Antibody variants against an Aliivibrio cyclic diguanosine monophosphate-binding protein

Our target was a protein from Aliivibrio that binds cyclic diguanosine monophosphate, a bacterial second messenger. The site consisted mainly of helices toward its C-terminus, with a neighbouring strand and loops.

Target sequence: MIERRKFSRVVYQANVALLKGNEQWNGSLMDLSLHGLLVGIDDECTLESNEQLTVDFTLNESDIHITTECSIVKRKNNTLRLCIHHIGIDSISHLKRLIELNVGNSDLLLRQLSELTEPT

Starting antibody Fv: VH: QVQLVQSGAEVKKPGSSVKVSCKASGYSFDLSIINWVRQAPGQGLEYLGIILLFFDRTNYNEKFKGRVTITADKSTSTAYMELSSLRSEDTAVYYCAREQLNLDRTKGSRDVWGQGTMVTVSS VL: DVVMTQSPLSLPVTLGQPASISCRSSQSLVYDGEKTMLYWFQQRPGQSPRRLIMQGSNRASGVPDRFSGSGSGTDFTLKISRVEAEDVGVYYCMQKFSWPLTFGQGTKLEIK

In silico complex, binder last:
């Protein structure tokens, strides 16, 4: 029997800003993990795979901003799958609690952390 | 640039405890995962436990549960492993090793190991 | 616990010749359908261990390209294409799939 992956992602419905140079697009956060994001976009968004961008969103009804530097792994219809390449210490500290709620056991946490502790 | 320096060798009697220190130099101790691994003479490697400093979590190998305590002092960038109720089979070199959460994943980091601490348990 | 079984436990090799070390896990180490949570370490005589291979096949920084890792599911191989004198030591596989993290018994590589 093949062991199935437990989801470590936190589903968080937030408006996100996608920033590349002087250009900006808006989207909705569909999924969040320590290493990646899933973002819903509209048809007018021209971002494609392998582009790099800044993703900025606010935690709920607060003034706490989360900023990440990402690359687009894949665009599929109206969704972008993003890989986080850089996150500041303040941003990751805010995400800590949200991610801990979604990672229920040490095995899964350690496997997810390998993407942050091992060079690419 | 990043180093782990462990406390010196110790000779202990059965039933006592040993506390090995592991002092980190360099940046980002709070983002470290400190691994504790031992190696009995002529034997292989065995995990005792880990401490995930960013998450304030500690995992222990069930084989040693109840005898191992892993702690850290962030102000001195030092991790500690204490093994209680020592037995002769606890005679080993004890290693700490550091992994670091990389906030910029385009930069690689190497695993960093302490030099090892020999703990000898004899009457 | 996940049991890691290495073979051979002793590996005498002629300088300049290839070497191959096998490691078998008691369960699949594949995470998320694509990542292999299998690692290889080298311990030279009198030294602390160092990481050679991450996630089945990714060489760690500073590791020569004569070292390569391969394998799938439960069966893994470390290969050294041309053994050099500095490669003497003990090689360990380790799994990072399930706590506690566990090592194989070690393979002692010697020059004959």
């Amino acid at each position: 029997m093949i062991e199935r992956r437990k989801f470590s992602r936190v589903v968080y419905q937030a408006n996100v800003a996608l920033l590349k140079g002087n250009e900006q697009w808006n989207g909705s956060l569909m999924d969040l993990s320590l290493h990646g994001l899933l973002v819903g976009i509209d048809d007018e968004c021209t971002l494609e795979s392998n582009e790099q961008l800044t993703v900025d969103f606010t935690l709920n009804e607060s003034d706490i901003h989360i900023t990440t530097e990402c690359s687009i792994v894949k665009r599929k219809n109206n969704t972008l799958r993003l890989c986080i390449h850089h996150i500041g210490i303040d941003s990751i500290s805010h995400l800590k609690r949200l991610i801990e709620l979604n990672v229920g056991n040490s095995d899964l946490l350690l496997r997810q952390l390998s993407e942050l502790t091992e060079p690419t | 640039q990043v180093q782990l320096v462990q406390s010196g060798a110790e000779v202990k009697k059965p039933g006592s405890s040993v506390k090995v220190s592991c002092k980190a130099s360099g940046y980002s101790f709070d983002l470290s995962i400190i691994n504790w691994v031992r190696q009995a003479p002529g034997q292989g490697l065995e995990y005792l436990g880990i401490i995930l400093l960013f998450f304030d979590r500690t995992n222990y190998n069930e084989k040693f549960k109840g005898r191992v305590t892993i702690t850290a002092d962030k102000s001195t960038s030092t991790a500690y492993m204490e093994l209680s109720s020592l037995r002769s089979e606890d005679t080993a070199v004890y290693y700490c090793a550091r992994e670091q959460l990389n906030l910029d994943r385009t930069k690689g980091s190497r695993d960093v190991w302490g030099q090892g601490t020999m703990v000898t348990v004899s009457s | 616990d996940v049991v890691m079984t290495q073979s051979p436990l002793s590996l005498p090799v002629t300088l300049g010749q290839p070497a191959s070390i096998s490691c078998r896990s008691s369960q699949s180490l594949v995470y998320d359908g694509e990542k292999t949570m299998l690692y290889w370490f080298q311990q030279r005589p009198g030294q602390s261990p160092r990481r050679l291979i991450m996630q089945g096949s990714n060489r760690a920084s500073g590791v020569p390209d004569r070292f390569s890792g391969s394998g799938s599911g439960t069966d893994f191989t470390l290969k050294i294409s041309r053994v050099e004198a500095e490669d003497v030591g003990v090689y360990y596989c380790m799994q990072k799939f399930s706590w506690p993290l566990t090592f194989g018994q070690g393979t002692k590589l010697e020059i004959k």

Residues are numbered sequentially along each chain, and antibody residues are labelled heavy-chain or light-chain. Every structure and binding effect here came from computation, and none was measured. Each variant was made from, and compared with, the best design so far, which we will call the baseline.

1. After heavy-chain D56G/L103V, the antibody was predicted to bind more loosely. Heavy-chain D56, in CDR-H2, had formed a salt bridge with target K96. Heavy-chain L103, in CDR-H3, had rested against target I87, I89 and I92. Glycine removes the charge and valine shortens the hydrophobic reach, so either could have hurt, but the variant could not be placed reliably.

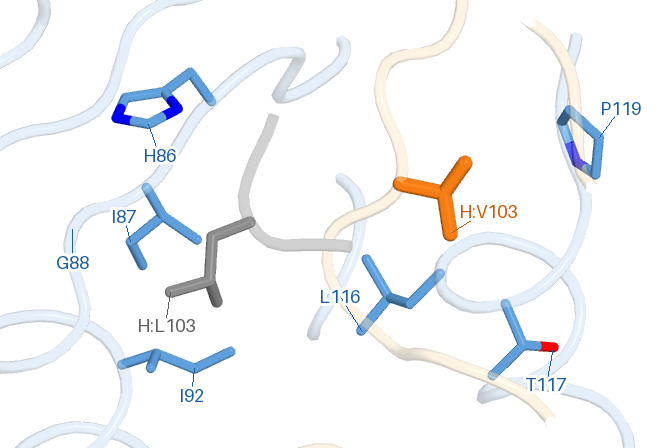
Heavy-chain L103V, overlaid on the baseline pose near target H86, I87 and I92, with the old side chain gray, the new one orange and target residues blue. Dashes in these pictures mark polar contacts in a single prediction; the text goes by what most predictions agree on, which may be fewer bonds.

2. The variant with heavy-chain N59S/L101F and light-chain S98M behaved, in prediction, as a severely compromised binder. Heavy-chain N59 had only grazed the target, but heavy-chain L101 had contacted target L116, and light-chain S98, in CDR-L3, had hydrogen-bonded to target D107. No dependable pose emerged. Crowding by phenylalanine and loss of the serine hydroxyl are both plausible causes.

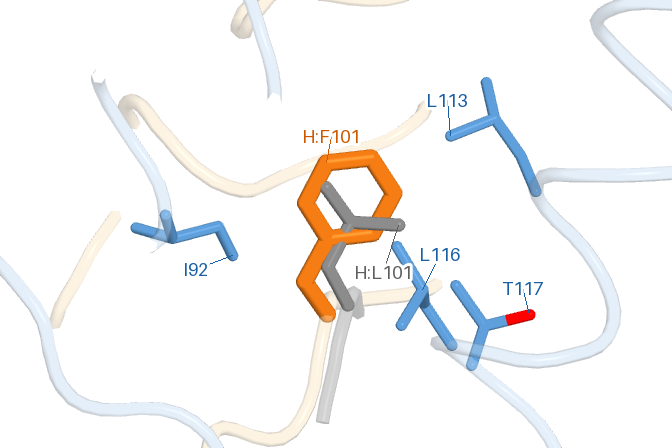
Heavy-chain L101F beside target I92, L113, L116 and T117.

3. Heavy-chain Q100E made predicted binding neither tighter nor looser than the baseline. This CDR-H3 residue only brushed target L116 and T117, before and after, so the added charge probably had little to act on. The mutation was not kept.

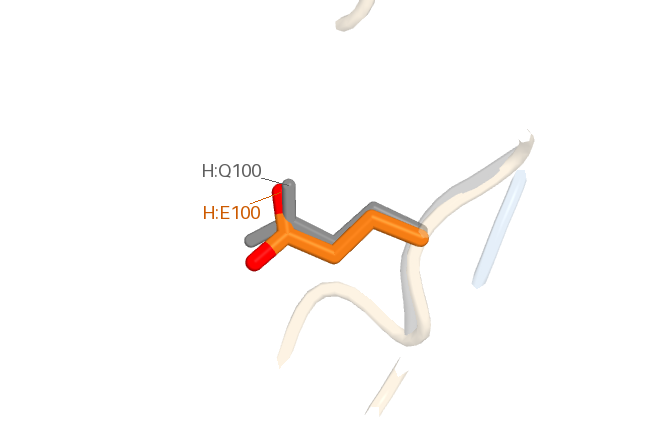
Heavy-chain Q100E, with no target residue close enough to be drawn.

4. After heavy-chain D104H, predicted binding weakened. The aspartate, in CDR-H3, had lain against target H86. A small acidic group may suit that histidine better than a second bulky ring does, although the new arrangement was too uncertain to confirm this.

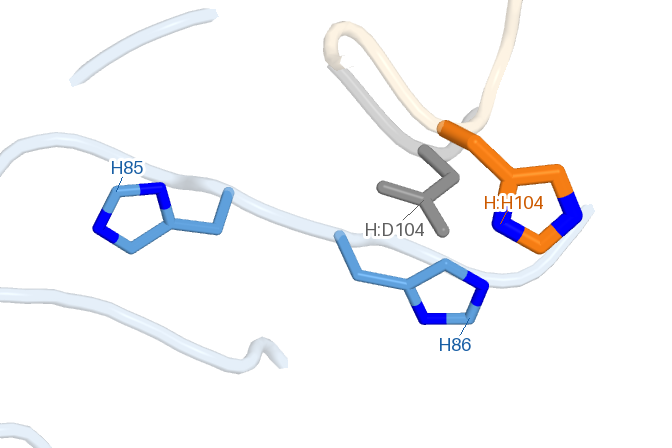
Heavy-chain D104H next to target H85 and H86.

5. The variant with heavy-chain F55D/L103H and light-chain S98P was modelled as a much poorer binder. Heavy-chain F55, in CDR-H2, had nestled among target K96, E100, L109 and L113. Aspartate would put a charge beside those leucines, histidine would bring polarity to the target isoleucines around heavy-chain 103, and proline would remove the hydrogen bond to target D107. Without a trustworthy pose, these remain inferences, and their effects cannot be separated.

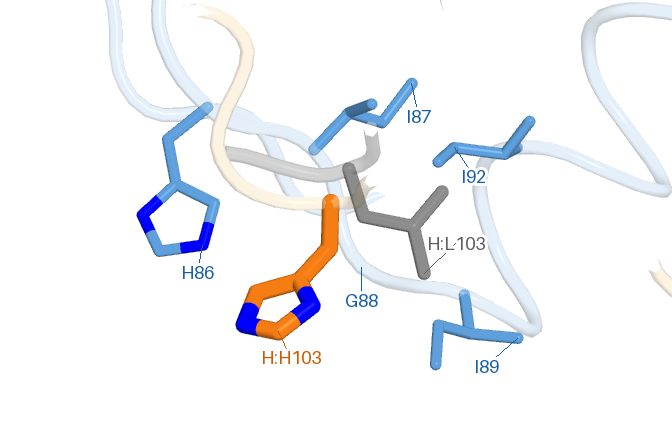
Heavy-chain L103H among target H86, I87, I89 and I92.

6. Heavy-chain L52M/G108L with light-chain W99Y was expected to make the antibody a tighter binder, and this became the baseline. In CDR-H2, heavy-chain M52 met target L113 instead of L109 and L110. In CDR-H3, heavy-chain L108 leaned on target P119, which glycine had scarcely reached. In CDR-L3, light-chain Y99 kept the backbone hydrogen bond to target D107 and added contact with S106 and L110. Better packing may have outweighed losses such as the salt bridge from heavy-chain D56 to target K96, but no single mutation can take the credit.

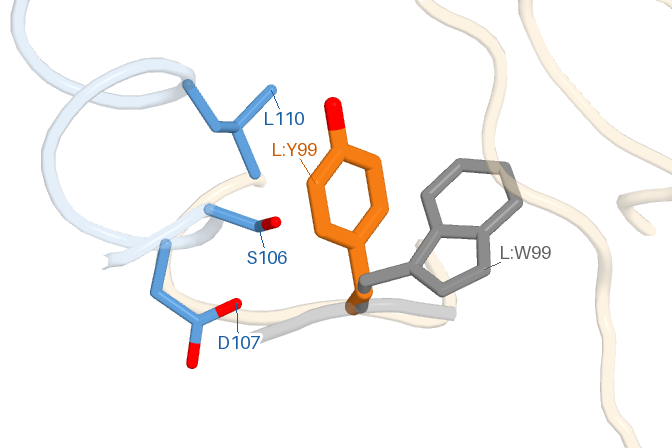
Light-chain W99Y beside target S106, D107 and L110.

7. After heavy-chain F55H/R105H with light-chain Y99T, the antibody was predicted to bind far more loosely. Heavy-chain R105, in CDR-H3, had made a salt bridge with target E115 and hydrogen bonds to the backbones of I84 and E115. Histidine lacks that reach and is mostly uncharged. The other mutations put more polar or smaller groups where aromatic rings had met target leucines. Any of these could have mattered, and the pose was unresolved.

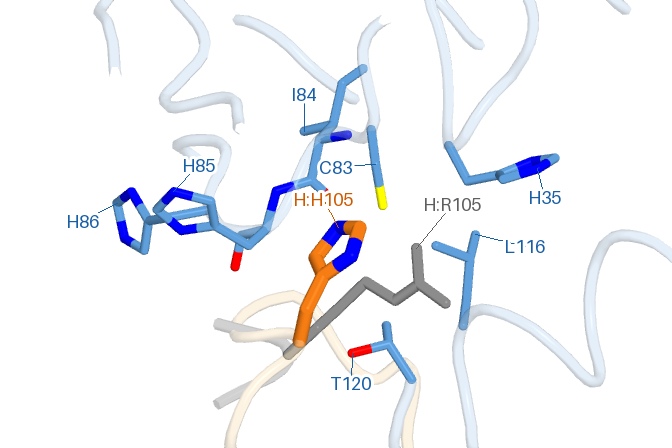
Heavy-chain R105H, overlaid on the baseline pose near target H35, I84, H85 and L116.

8. Variant light-chain D32W behaved as a badly compromised binder in the calculations. In CDR-L1, the aspartate had skimmed target F7, while tryptophan made only glancing contact with target R4, D31 and R81. Elsewhere, heavy-chain L103 lost its packing against target I87, though other contacts appeared. These changes do not readily explain so large a drop.

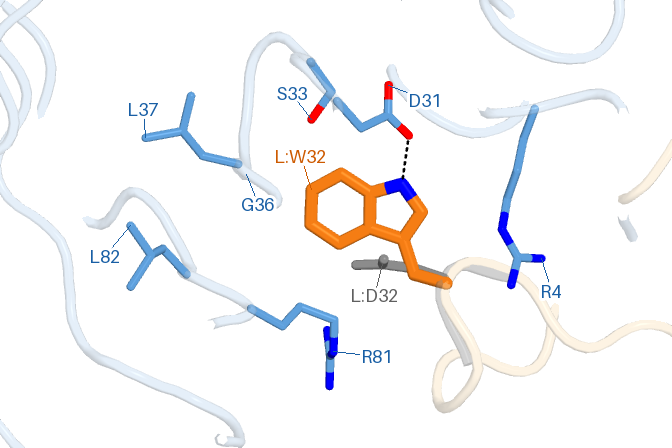
Light-chain D32W near target R4, D31 and R81, with the old binder overlaid on the new pose.

9. Heavy-chain R105K was computed to make the antibody a looser binder than the baseline. Lysine kept the contacts with target H85 and gained a hydrogen bond to H35, but lost the E115 salt bridge, the bonds to the I84 and E115 backbones, and contact with L116 and T120. Since the charge was unchanged, arginine's length and branched set of hydrogen-bond donors probably mattered.

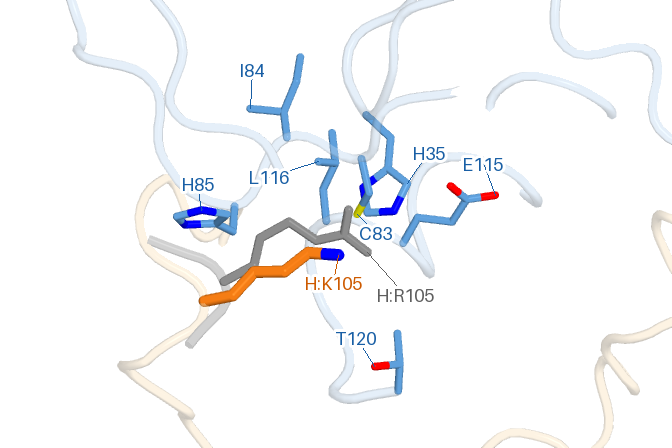
Heavy-chain R105K among target H35, I84, H85 and E115.

10. After heavy-chain E99T, binding was predicted to be much weaker. This CDR-H3 glutamate had pressed against target T117 while sitting near the like charge of target E118. Relieving that repulsion might sound attractive, but the glutamate may have supported the loop or the contact with T117. There was no reliable pose to settle the question.

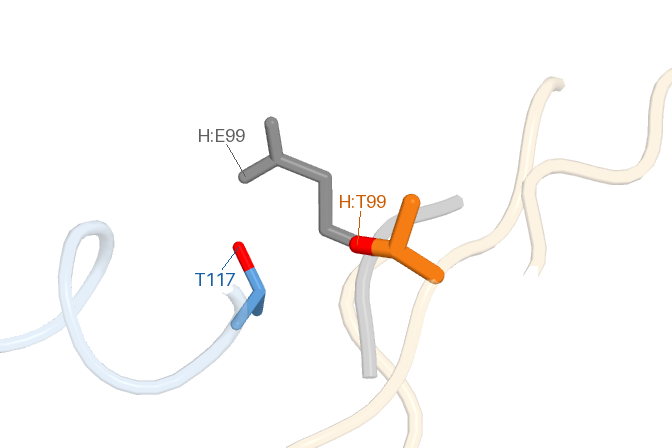
Heavy-chain E99T beside target T117.

11. The variant with heavy-chain L103W and light-chain Y31R behaved as a greatly improved binder in prediction, and became the baseline. The pose shifted. Tryptophan kept leucine's contacts with target I87 and I92, gave up I89, and reached L34, H35, I84 and L116, with a hydrogen bond to the L34 backbone. A broad ring with an NH donor plausibly suits this largely hydrophobic pocket. In CDR-L1, light-chain R31 traded tyrosine's packing against target R111 for a nearby like charge. The tryptophan's contacts look more favorable, but neither mutation was tested alone.

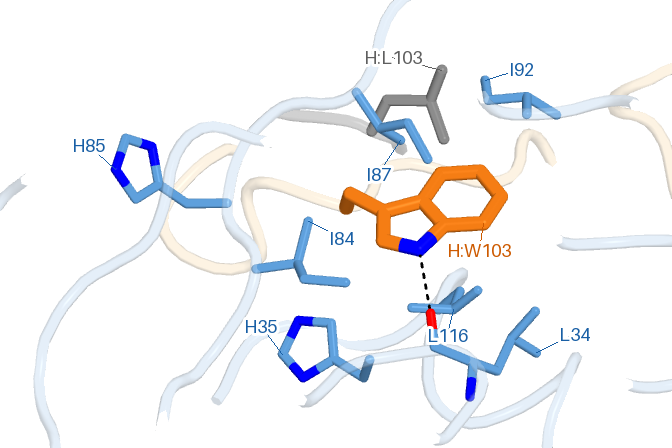
Heavy-chain L103W among target L34, H35, I84, I87, I92 and L116, with the old binder overlaid on the new pose.

12. Light-chain Y99L tightened predicted binding, and it was carried into the baseline. In the shifted pose, tyrosine had contacted only target L110. Leucine also met S106 and D107 and restored the backbone hydrogen bond to D107, while heavy-chain M52 gained target S106 and L109. A compact hydrophobic side chain may have let this helix settle closer.

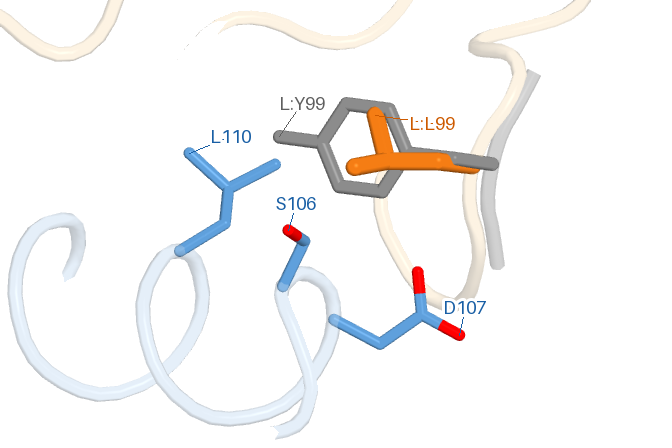
Light-chain Y99L beside target S106, D107 and L110, with the old binder overlaid on the new pose.

13. After heavy-chain M52W, the antibody was predicted to bind more loosely. Both side chains touched target S106, L109, L110 and L113, but the neighbours changed. Heavy-chain I33 and F54 lost target L113, and heavy-chain I50 lost target L110. The rigid ring may have propped open a surface where flexible methionine fitted.

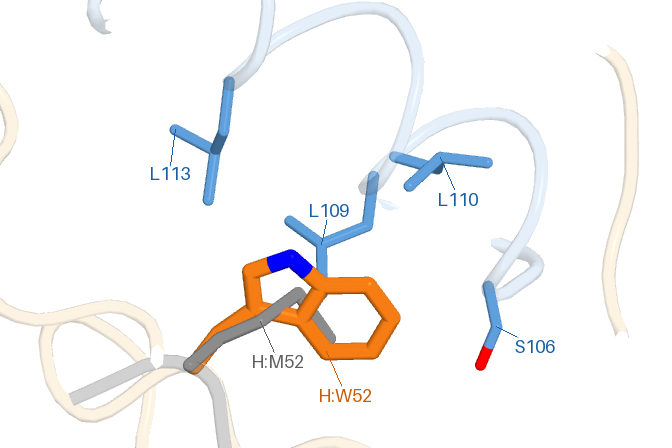
Heavy-chain M52W against target S106, L109, L110 and L113.

14. Variant heavy-chain W103L/R105L was computed to be a far weaker binder. Leucine at heavy-chain 103 reached only target I89 and I92, losing the wider pocket and the bond to L34. Leucine at heavy-chain 105 contacted target H85 and L116 but could not replace arginine's bonds to the I84 and E115 backbones. Both losses fit the earlier variants, although their shares are unknown.

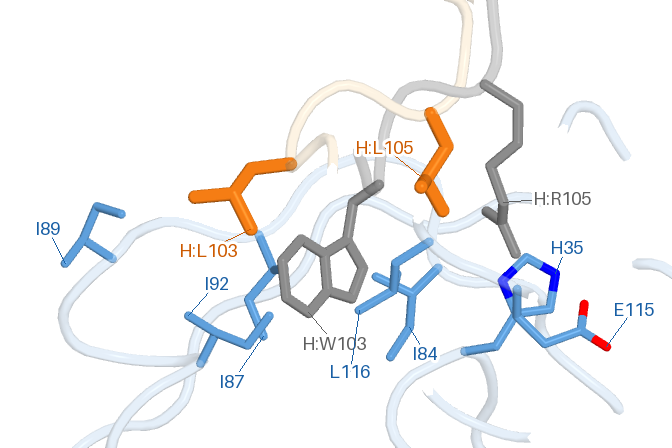
Heavy-chain W103L/R105L among target I84, I87, I89, I92, E115 and L116.

The best design overall was variant 12, predicted to bind far better than the start, with a confidently modelled interface. Relative to the start, it carried heavy-chain L52M/L103W/G108L and light-chain Y31R/W99L.

Final sequences: VH: QVQLVQSGAEVKKPGSSVKVSCKASGYSFDLSIINWVRQAPGQGLEYLGIIMLFFDRTNYNEKFKGRVTITADKSTSTAYMELSSLRSEDTAVYYCAREQLNWDRTKLSRDVWGQGTMVTVSS VL: DVVMTQSPLSLPVTLGQPASISCRSSQSLVRDGEKTMLYWFQQRPGQSPRRLIMQGSNRASGVPDRFSGSGSGTDFTLKISRVEAEDVGVYYCMQKFSLPLTFGQGTKLEIK

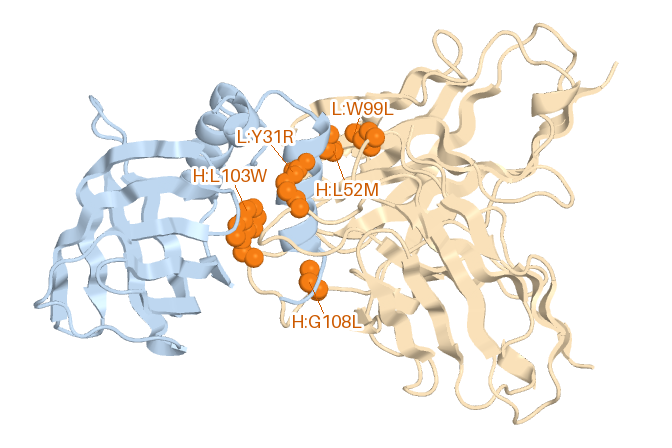
The whole final complex, with the target pale blue, the antibody pale orange and side chains that differ from the start as orange spheres.

So what did this target want? In CDR-H3, the predictions favored a large aromatic donor at heavy-chain 103, facing target L34, I84, I87 and I92, and arginine at heavy-chain 105, linking the backbones of target I84 and E115. Along target L109, L110 and L113, they favored well-fitted hydrophobic groups: heavy-chain M52, F54, F55 and L101, and light-chain L99. Light-chain K35 and K96, never varied, supplied positive partners for target E115 and E118.

The predictions argued against tryptophan at heavy-chain 52 or light-chain 32, and against even lysine at heavy-chain 105. Polar replacements at heavy-chain 55 appeared only in poorer combinations. The predictions also favored keeping heavy-chain D104 and E99, even though E99 sat beside a like charge.